# Fitting a minibinder to a PhzF family protein

A phenylalanine sits at the end of a helix on our target, a PhzF family phenazine biosynthesis protein from Bacillota. It shares the binding site with leucines, isoleucines, alanines and some polar loop residues. The starting design is an 84-residue minibinder.

Target sequence: MSQEANQIKGILAYITTDKSRYLGGNPLSILAKDENELIAISEAIARAFLAEILKLSTGDVMVIKK

Starting binder: DSAISAKELLLRYGMNIVGALWNTDPAALERFLDFMAAFGEAYRSGRVSDAELDRRGREFLADLRRTMTPEARRRFDRVVRAAQ

A model of the two together, with the target as the first chain:
């Protein structure tokens, strides 16, 4: 019998270009070098895990799987 | 006392692998995320057997591990050990 809880759900990652907002811990915190990298990595993670992107007014991104 | 399959490692611990790679080996991370997109699609399609998904996972992870930086490899191995 396969495990019921083997799906990744919730906030998968928080991605920012601003070191002061790069806090570490859970969910995975990623410090992108610039906005192009932030967009590329957030889209790649979202695509890889069938997740959604929430872009904040600061330009930071949360990748969320419901 | 069985080992986790490559398929289960990818499906259950994929984000842990991202965590191991993102600041230690960005090239490996890019390869991993590209692979996961295709792997996830194959999984969701229902048209690829569990045995074939496992084979693809084993081959990809072995190759990825071979080319990782030393630090990325150490963190990746820690993820694999913890998944056991």
């Amino acid at each position: 019998m396969s495990q019921e809880a083997n799906q990744i759900k919730g906030i998968l990652a928080y991605i920012t270009t601003d070191k002061s907002r790069y806090l570490g811990g859970n969910p995975l915190s990623i410090l992108a070098k610039d906005e192009n990298e932030l967009i590329a990595i957030s889209e790649a993670i979202a695509r890889a895990f069938l997740a959604e992107i929430l872009k904040l007014s600061t330009g930071d991104v949360m990748v969320i799987k419901k | 006392d069985s080992a986790i399959s490559a398929k289960e490692l990818l499906l259950r611990y994929g984000m842990n692998i991202v965590g191991a790679l993102w600041n230690t080996d960005p090239a490996a991370l890019e390869r991993f995320l590209d692979f996961m997109a295709a792997f996830g699609e194959a999984y969701r399609s229902g048209r690829v057997s569990d045995a074939e998904l496992d084979r693809r996972g084993r081959e990809f992870l072995a190759d990825l591990r071979r080319t990782m930086t030393p630090e990325a490899r150490r963190r990746f191995d820690r993820v694999v050990r913890a998944a056991q």

All structures and binding outcomes here are computed predictions, with no experiment behind them.

That phenylalanine is target F49. In the starting model it meets M15 and V18 from the binder's first helix and M36 from its second. Each step mutates the baseline, meaning the best design so far.

1. The variant with G to D at position 14 behaves as a severely compromised binder in the prediction. Binder G14, in the first helix, just grazes target I8 and F49. The variant cannot be placed reliably, so its contacts are unknown, but aspartate plausibly brings unwelcome bulk and charge to a greasy spot. G14 stays.

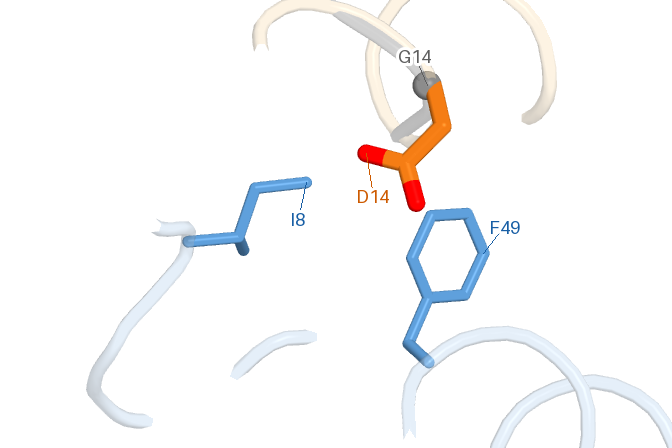
G to D at position 14, laid onto the earlier design's pose, with the old residue in gray, the new side chain in orange, and target I8 and F49 in blue. Each close-up shows one of several predicted models, with close polar atoms joined by dashes; the text counts only contacts that most of the models share.

2. The predicted affinity conferred by W to F at position 22, N to E at position 23 and P to G at position 26 trails the baseline's. Binder W22, in a loop, rests against target Y22, I30 and L31, while its neighbor N23 and second-helix P26 make no lasting contact. No dependable pose emerges. A smaller ring may cover less surface and glycine may loosen the helix, but the effects cannot be separated, and the set is dropped.

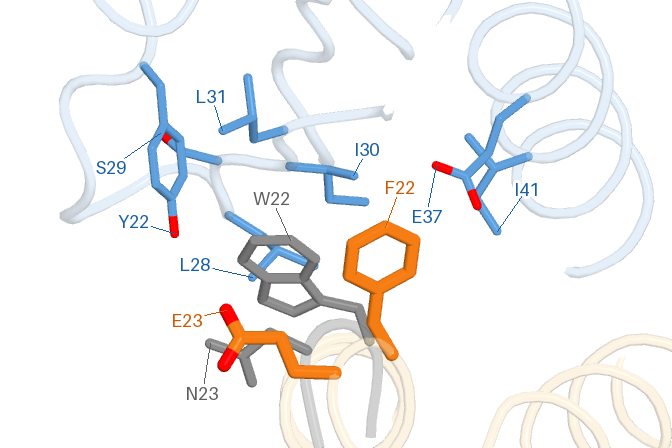
W to F at position 22 and N to E at position 23, with target residues including Y22, I30 and L31.

3. With R to M at position 44, modelled engagement of the target wanes. Binder R44, in the second helix, lies against target L50. Methionine would seem a reasonable partner for leucine, and with the new pose uncertain, the contacts do not explain the loss. The baseline stands.

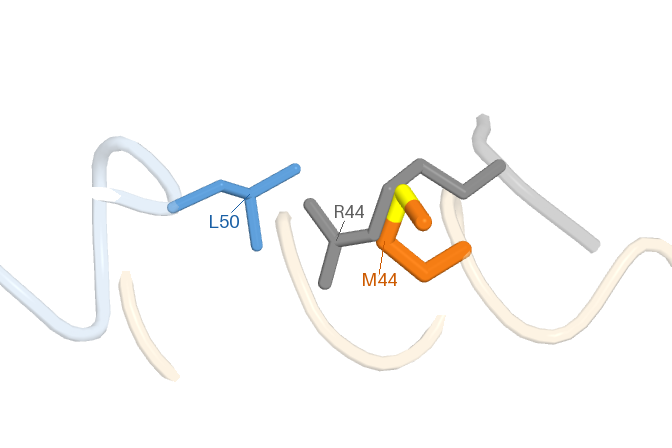
R to M at position 44, with target L50.

4. Owing to G to L at position 14, the predicted complex weakens greatly. Glycine's light touch on target I8 and F49 gives way to an unsettled pose. Leucine is uncharged, so charge alone cannot be the trouble at this position, and lack of room looks more likely. The mutation is discarded.

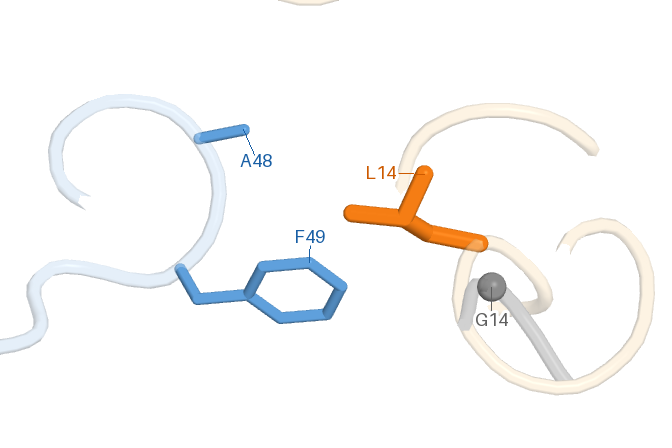
G to L at position 14, with target A48 and F49.

5. The thing to know about W to E at position 22 is that it weakens the predicted interaction. The variant has no trustworthy placement, but a charged glutamate is probably a poor substitute for a broad ring against target Y22, I30 and L31. Binder W22 is kept.

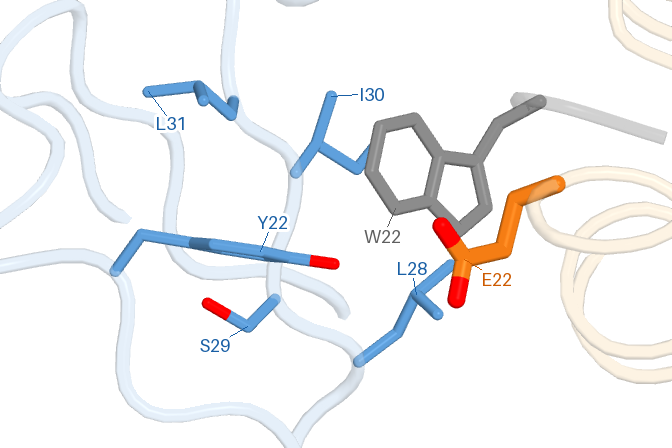
W to E at position 22, with target Y22, L28, S29, I30 and L31.

6. The variant with G to M at position 14 is predicted to be a much poorer binder, and it is set aside. Even flexible methionine finds no convincing pose where glycine brushes target I8 and F49. The binder's helix may approach too closely here to fit a sizable side chain.

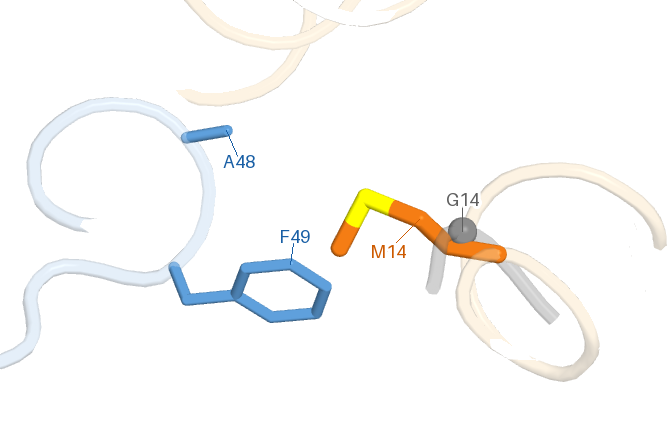
G to M at position 14, with target A48 and F49.

7. The computed affinity conferred by G to N at position 40 exceeds that of the baseline. Binder G40, in the second helix, has no consistent partner. Asparagine hydrogen-bonds to the backbone of target A48 and leans on target L50, while binder M15 picks up target L28. Backbone carbonyls near a helix end often have spare bonding capacity, which may be why an amide suits this spot. N40 joins the baseline.

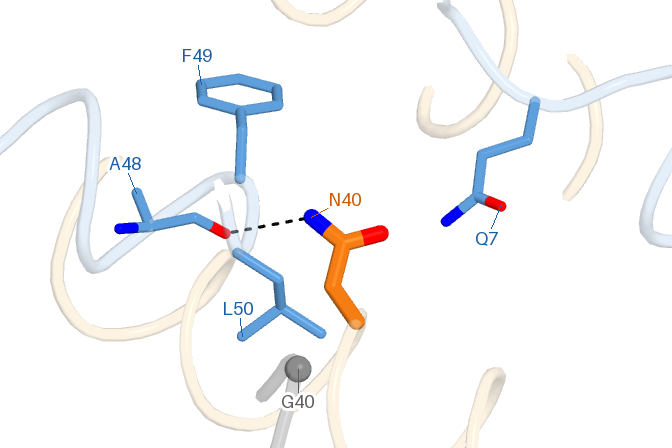
G to N at position 40, with target Q7, A48, F49 and L50.

8. With E to Y at position 8, G to M at position 14 and L to F at position 29, predicted engagement falls sharply. In the baseline, first-helix E8 hydrogen-bonds to target N6, G14 skims target I8 and F49, and second-helix L29 just reaches target I41. The variant's placement is unresolved. Methionine at 14 could account for the loss, as in step 6, so we learn little about the other two mutations. None is kept.

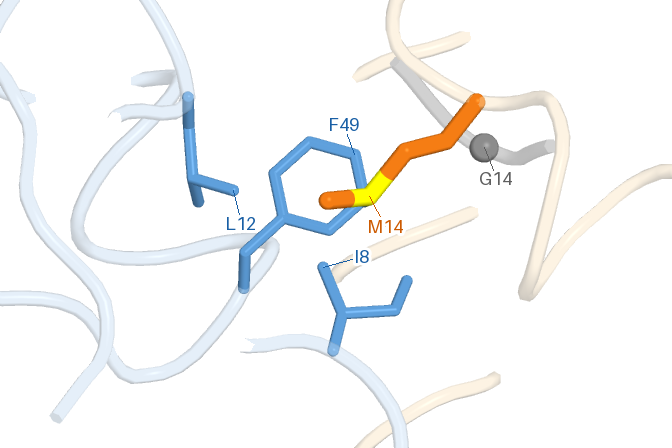
G to M at position 14, with target I8, L12 and F49.

9. Owing to N to V at position 40, the modelled complex becomes far weaker. No reliable pose is available, but valine's side chain cannot reproduce asparagine's hydrogen bond to the target A48 backbone. Since the earlier glycine holds a pose without that bond, valine's branched shape may also fit badly beside target L50. N40 remains.

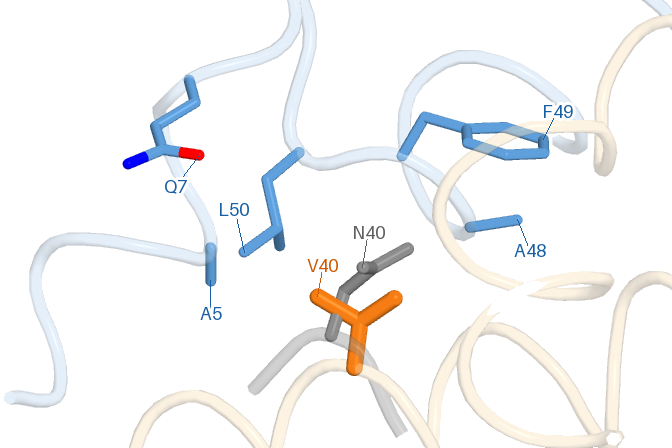
N to V at position 40, with target residues including A48, F49 and L50.

10. The thing to know about M to Y at position 15 is that it greatly weakens the computed interaction. Binder M15 nestles among target L12, L28, I45 and F49, whereas the tyrosine variant has no clear binding arrangement. A rigid ring with a polar tip is probably hard to fit into this hydrophobic patch. The baseline is unchanged.

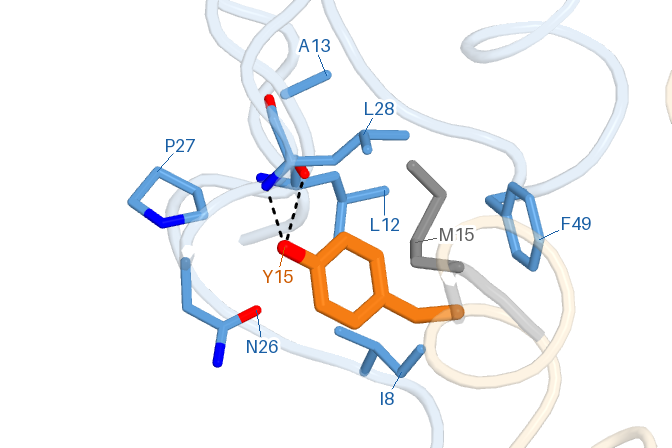
M to Y at position 15, with target residues including L12, L28 and F49.

11. The variant with L to I at position 33 behaves as a weaker binder in the model. Binder L33, in the second helix, sits against A44, I45 and A48 on the target's helix. Isoleucine keeps the alanines but loses I45, perhaps because branching nearer the backbone changes its reach. A new contact between binder E41 and target L50 does not make up the difference, and L33 stays.

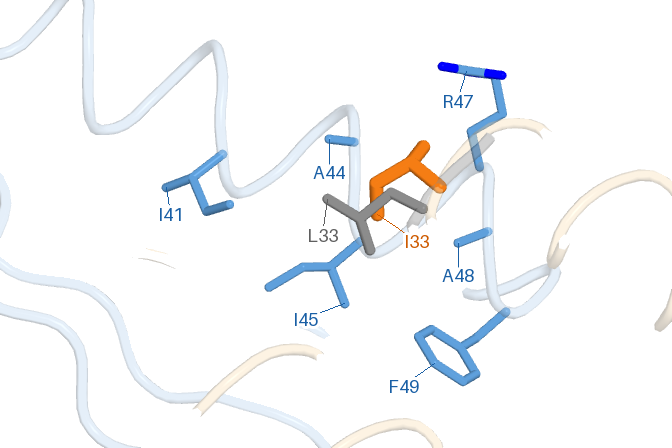
L to I at position 33, with target residues including A44, I45 and A48.

12. The expected affinity conferred by L to W at position 33 falls far below the baseline's. Leucine's fit against target A44, I45 and A48 is replaced by an uncertain pose. Tryptophan is probably too large to lie between the helices, and together with step 11 this suggests that shape matters as well as greasiness. Leucine is retained.

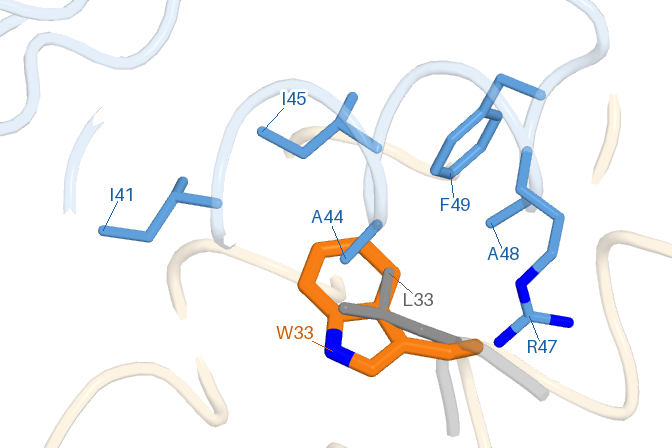
L to W at position 33, with target residues including A44, I45 and A48.

13. With M to L at position 15, V to I at position 18 and D to N at position 34, modelled engagement drops steeply. In the baseline, binder M15 and V18 share target L28 and F49, while second-helix D34 only brushes target R47. The variant cannot be positioned with confidence. Isoleucine's extra carbon might crowd the patch, but no mutation is isolated here, and all three are dropped.

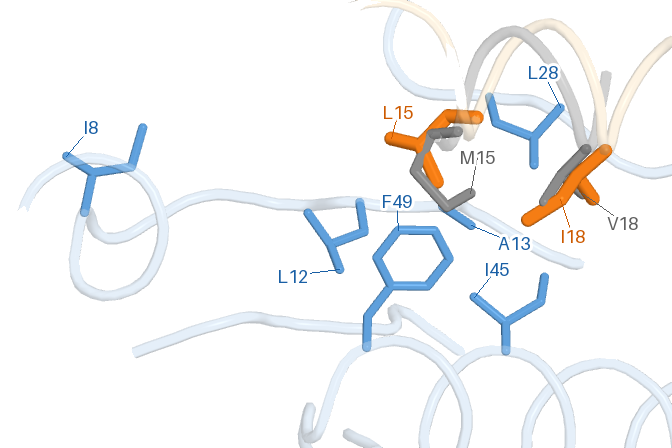
M to L at position 15 and V to I at position 18, with target residues including L12, L28, I45 and F49.

14. Owing to E to L at position 8, the predicted complex strengthens greatly. Binder E8's hydrogen bond to N6, in a target loop, is replaced by leucine lying against the same residue, and binder R12 now hydrogen-bonds to N6. One reading is that removing a glutamate one helical turn away frees the arginine, so N6 keeps a polar partner while gaining nonpolar cover. L8 is carried forward.

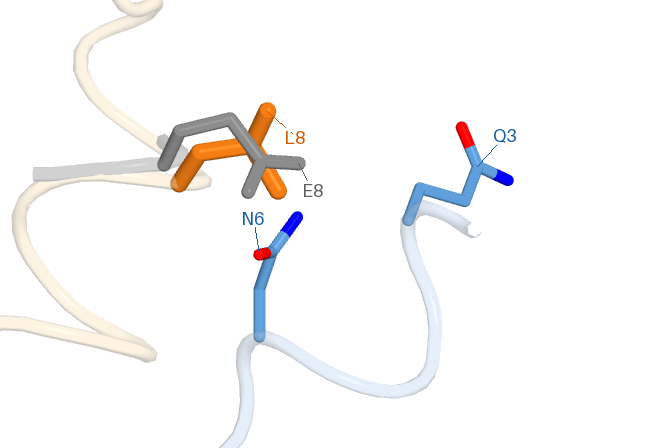
E to L at position 8, with target Q3 and N6.

15. The thing to know about M to L at position 15, E to R at position 41 and R to E at position 44 is that together they strengthen the predicted interaction. Binder L15 keeps target L12 and F49 but gives up L28 and I45. In the binder's second helix, R41 settles against target L50, which E41 only grazes. Binder E44 keeps the L50 contact and adds a hydrogen bond to target Q7 and a salt bridge with target K65. Those polar links are a plausible source of the gain, though no single mutation can take the credit. All three enter the baseline, which also suggests that L15 alone does not explain step 13.

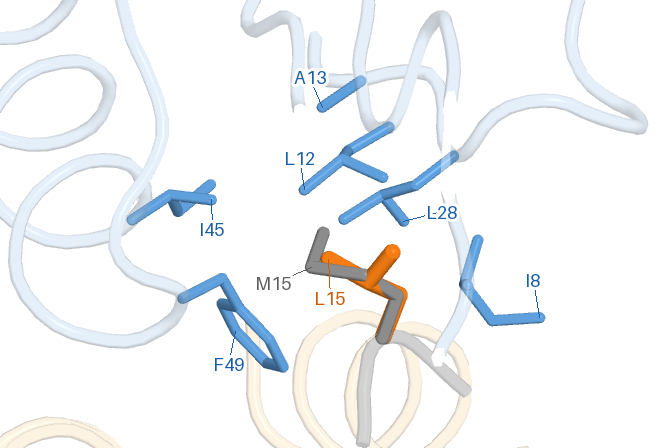
M to L at position 15, with target residues including L12, L28, I45 and F49.

16. The variant with N to F at position 40 is predicted to be a badly compromised binder. The ring lies against target F49 and L50, but the hydrogen bond to the A48 backbone is gone. Binder L8, L11 and R12 also lose their packing against target N6, while binder L8 and Y43 pick up target E4. The bulky ring may be shifting how the binder meets that loop. N40 stays.

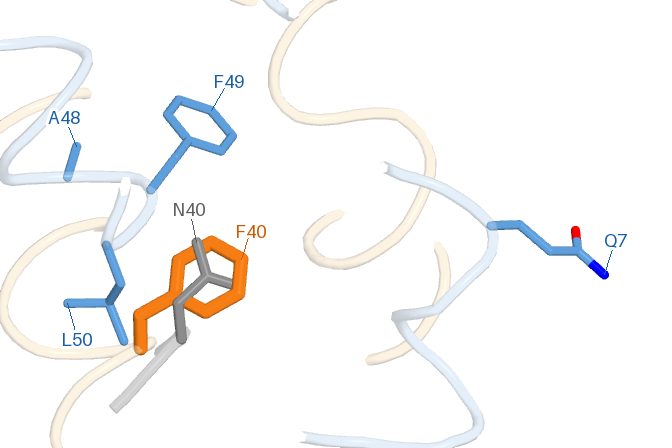
N to F at position 40, with target Q7, A48, F49 and L50.

The best design overall comes from step 15 and differs from the start by L8, L15, N40, R41 and E44. Its interface is confidently modelled, and its predicted binding is far better than the starting design's.

Final binder: DSAISAKLLLLRYGLNIVGALWNTDPAALERFLDFMAAFNRAYESGRVSDAELDRRGREFLADLRRTMTPEARRRFDRVVRAAQ

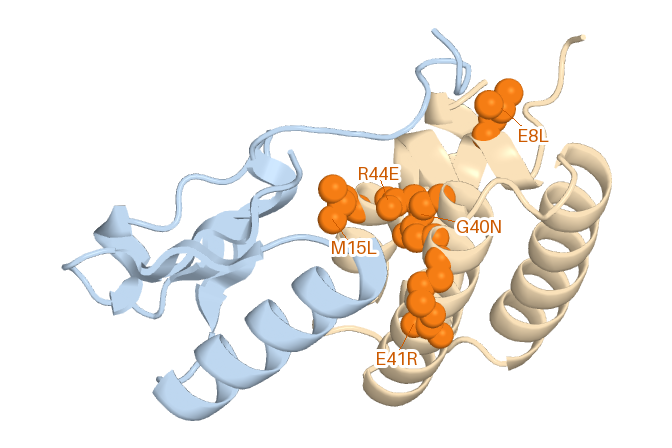
The whole final complex, with the target in pale blue, the binder in pale orange, and side chains that differ from the start as orange spheres.

So what does this target want? The predictions favor a closely fitted hydrophobic center around target F49, supplied by binder L15 (or methionine), V18 and M36. They prefer glycine at binder position 14, leucine at 33 against the target's helix, and tryptophan at 22, which in the final model meets target I30, E37 and I41.

Around that center, they favor asparagine at binder position 40, bonded to the target A48 backbone, and leucine at 8, with binder R12 supplying the hydrogen bond to target N6. Binder R41 and E44, favored as part of a group, cover target L50, with the acid reaching target Q7 and K65.

The choices to avoid, by these predictions, are sizable side chains at binder position 14, the bulky aromatics tried at 15, 33 and 40, branching near the backbone at 33 or 40, glutamate at 22 and methionine at 44.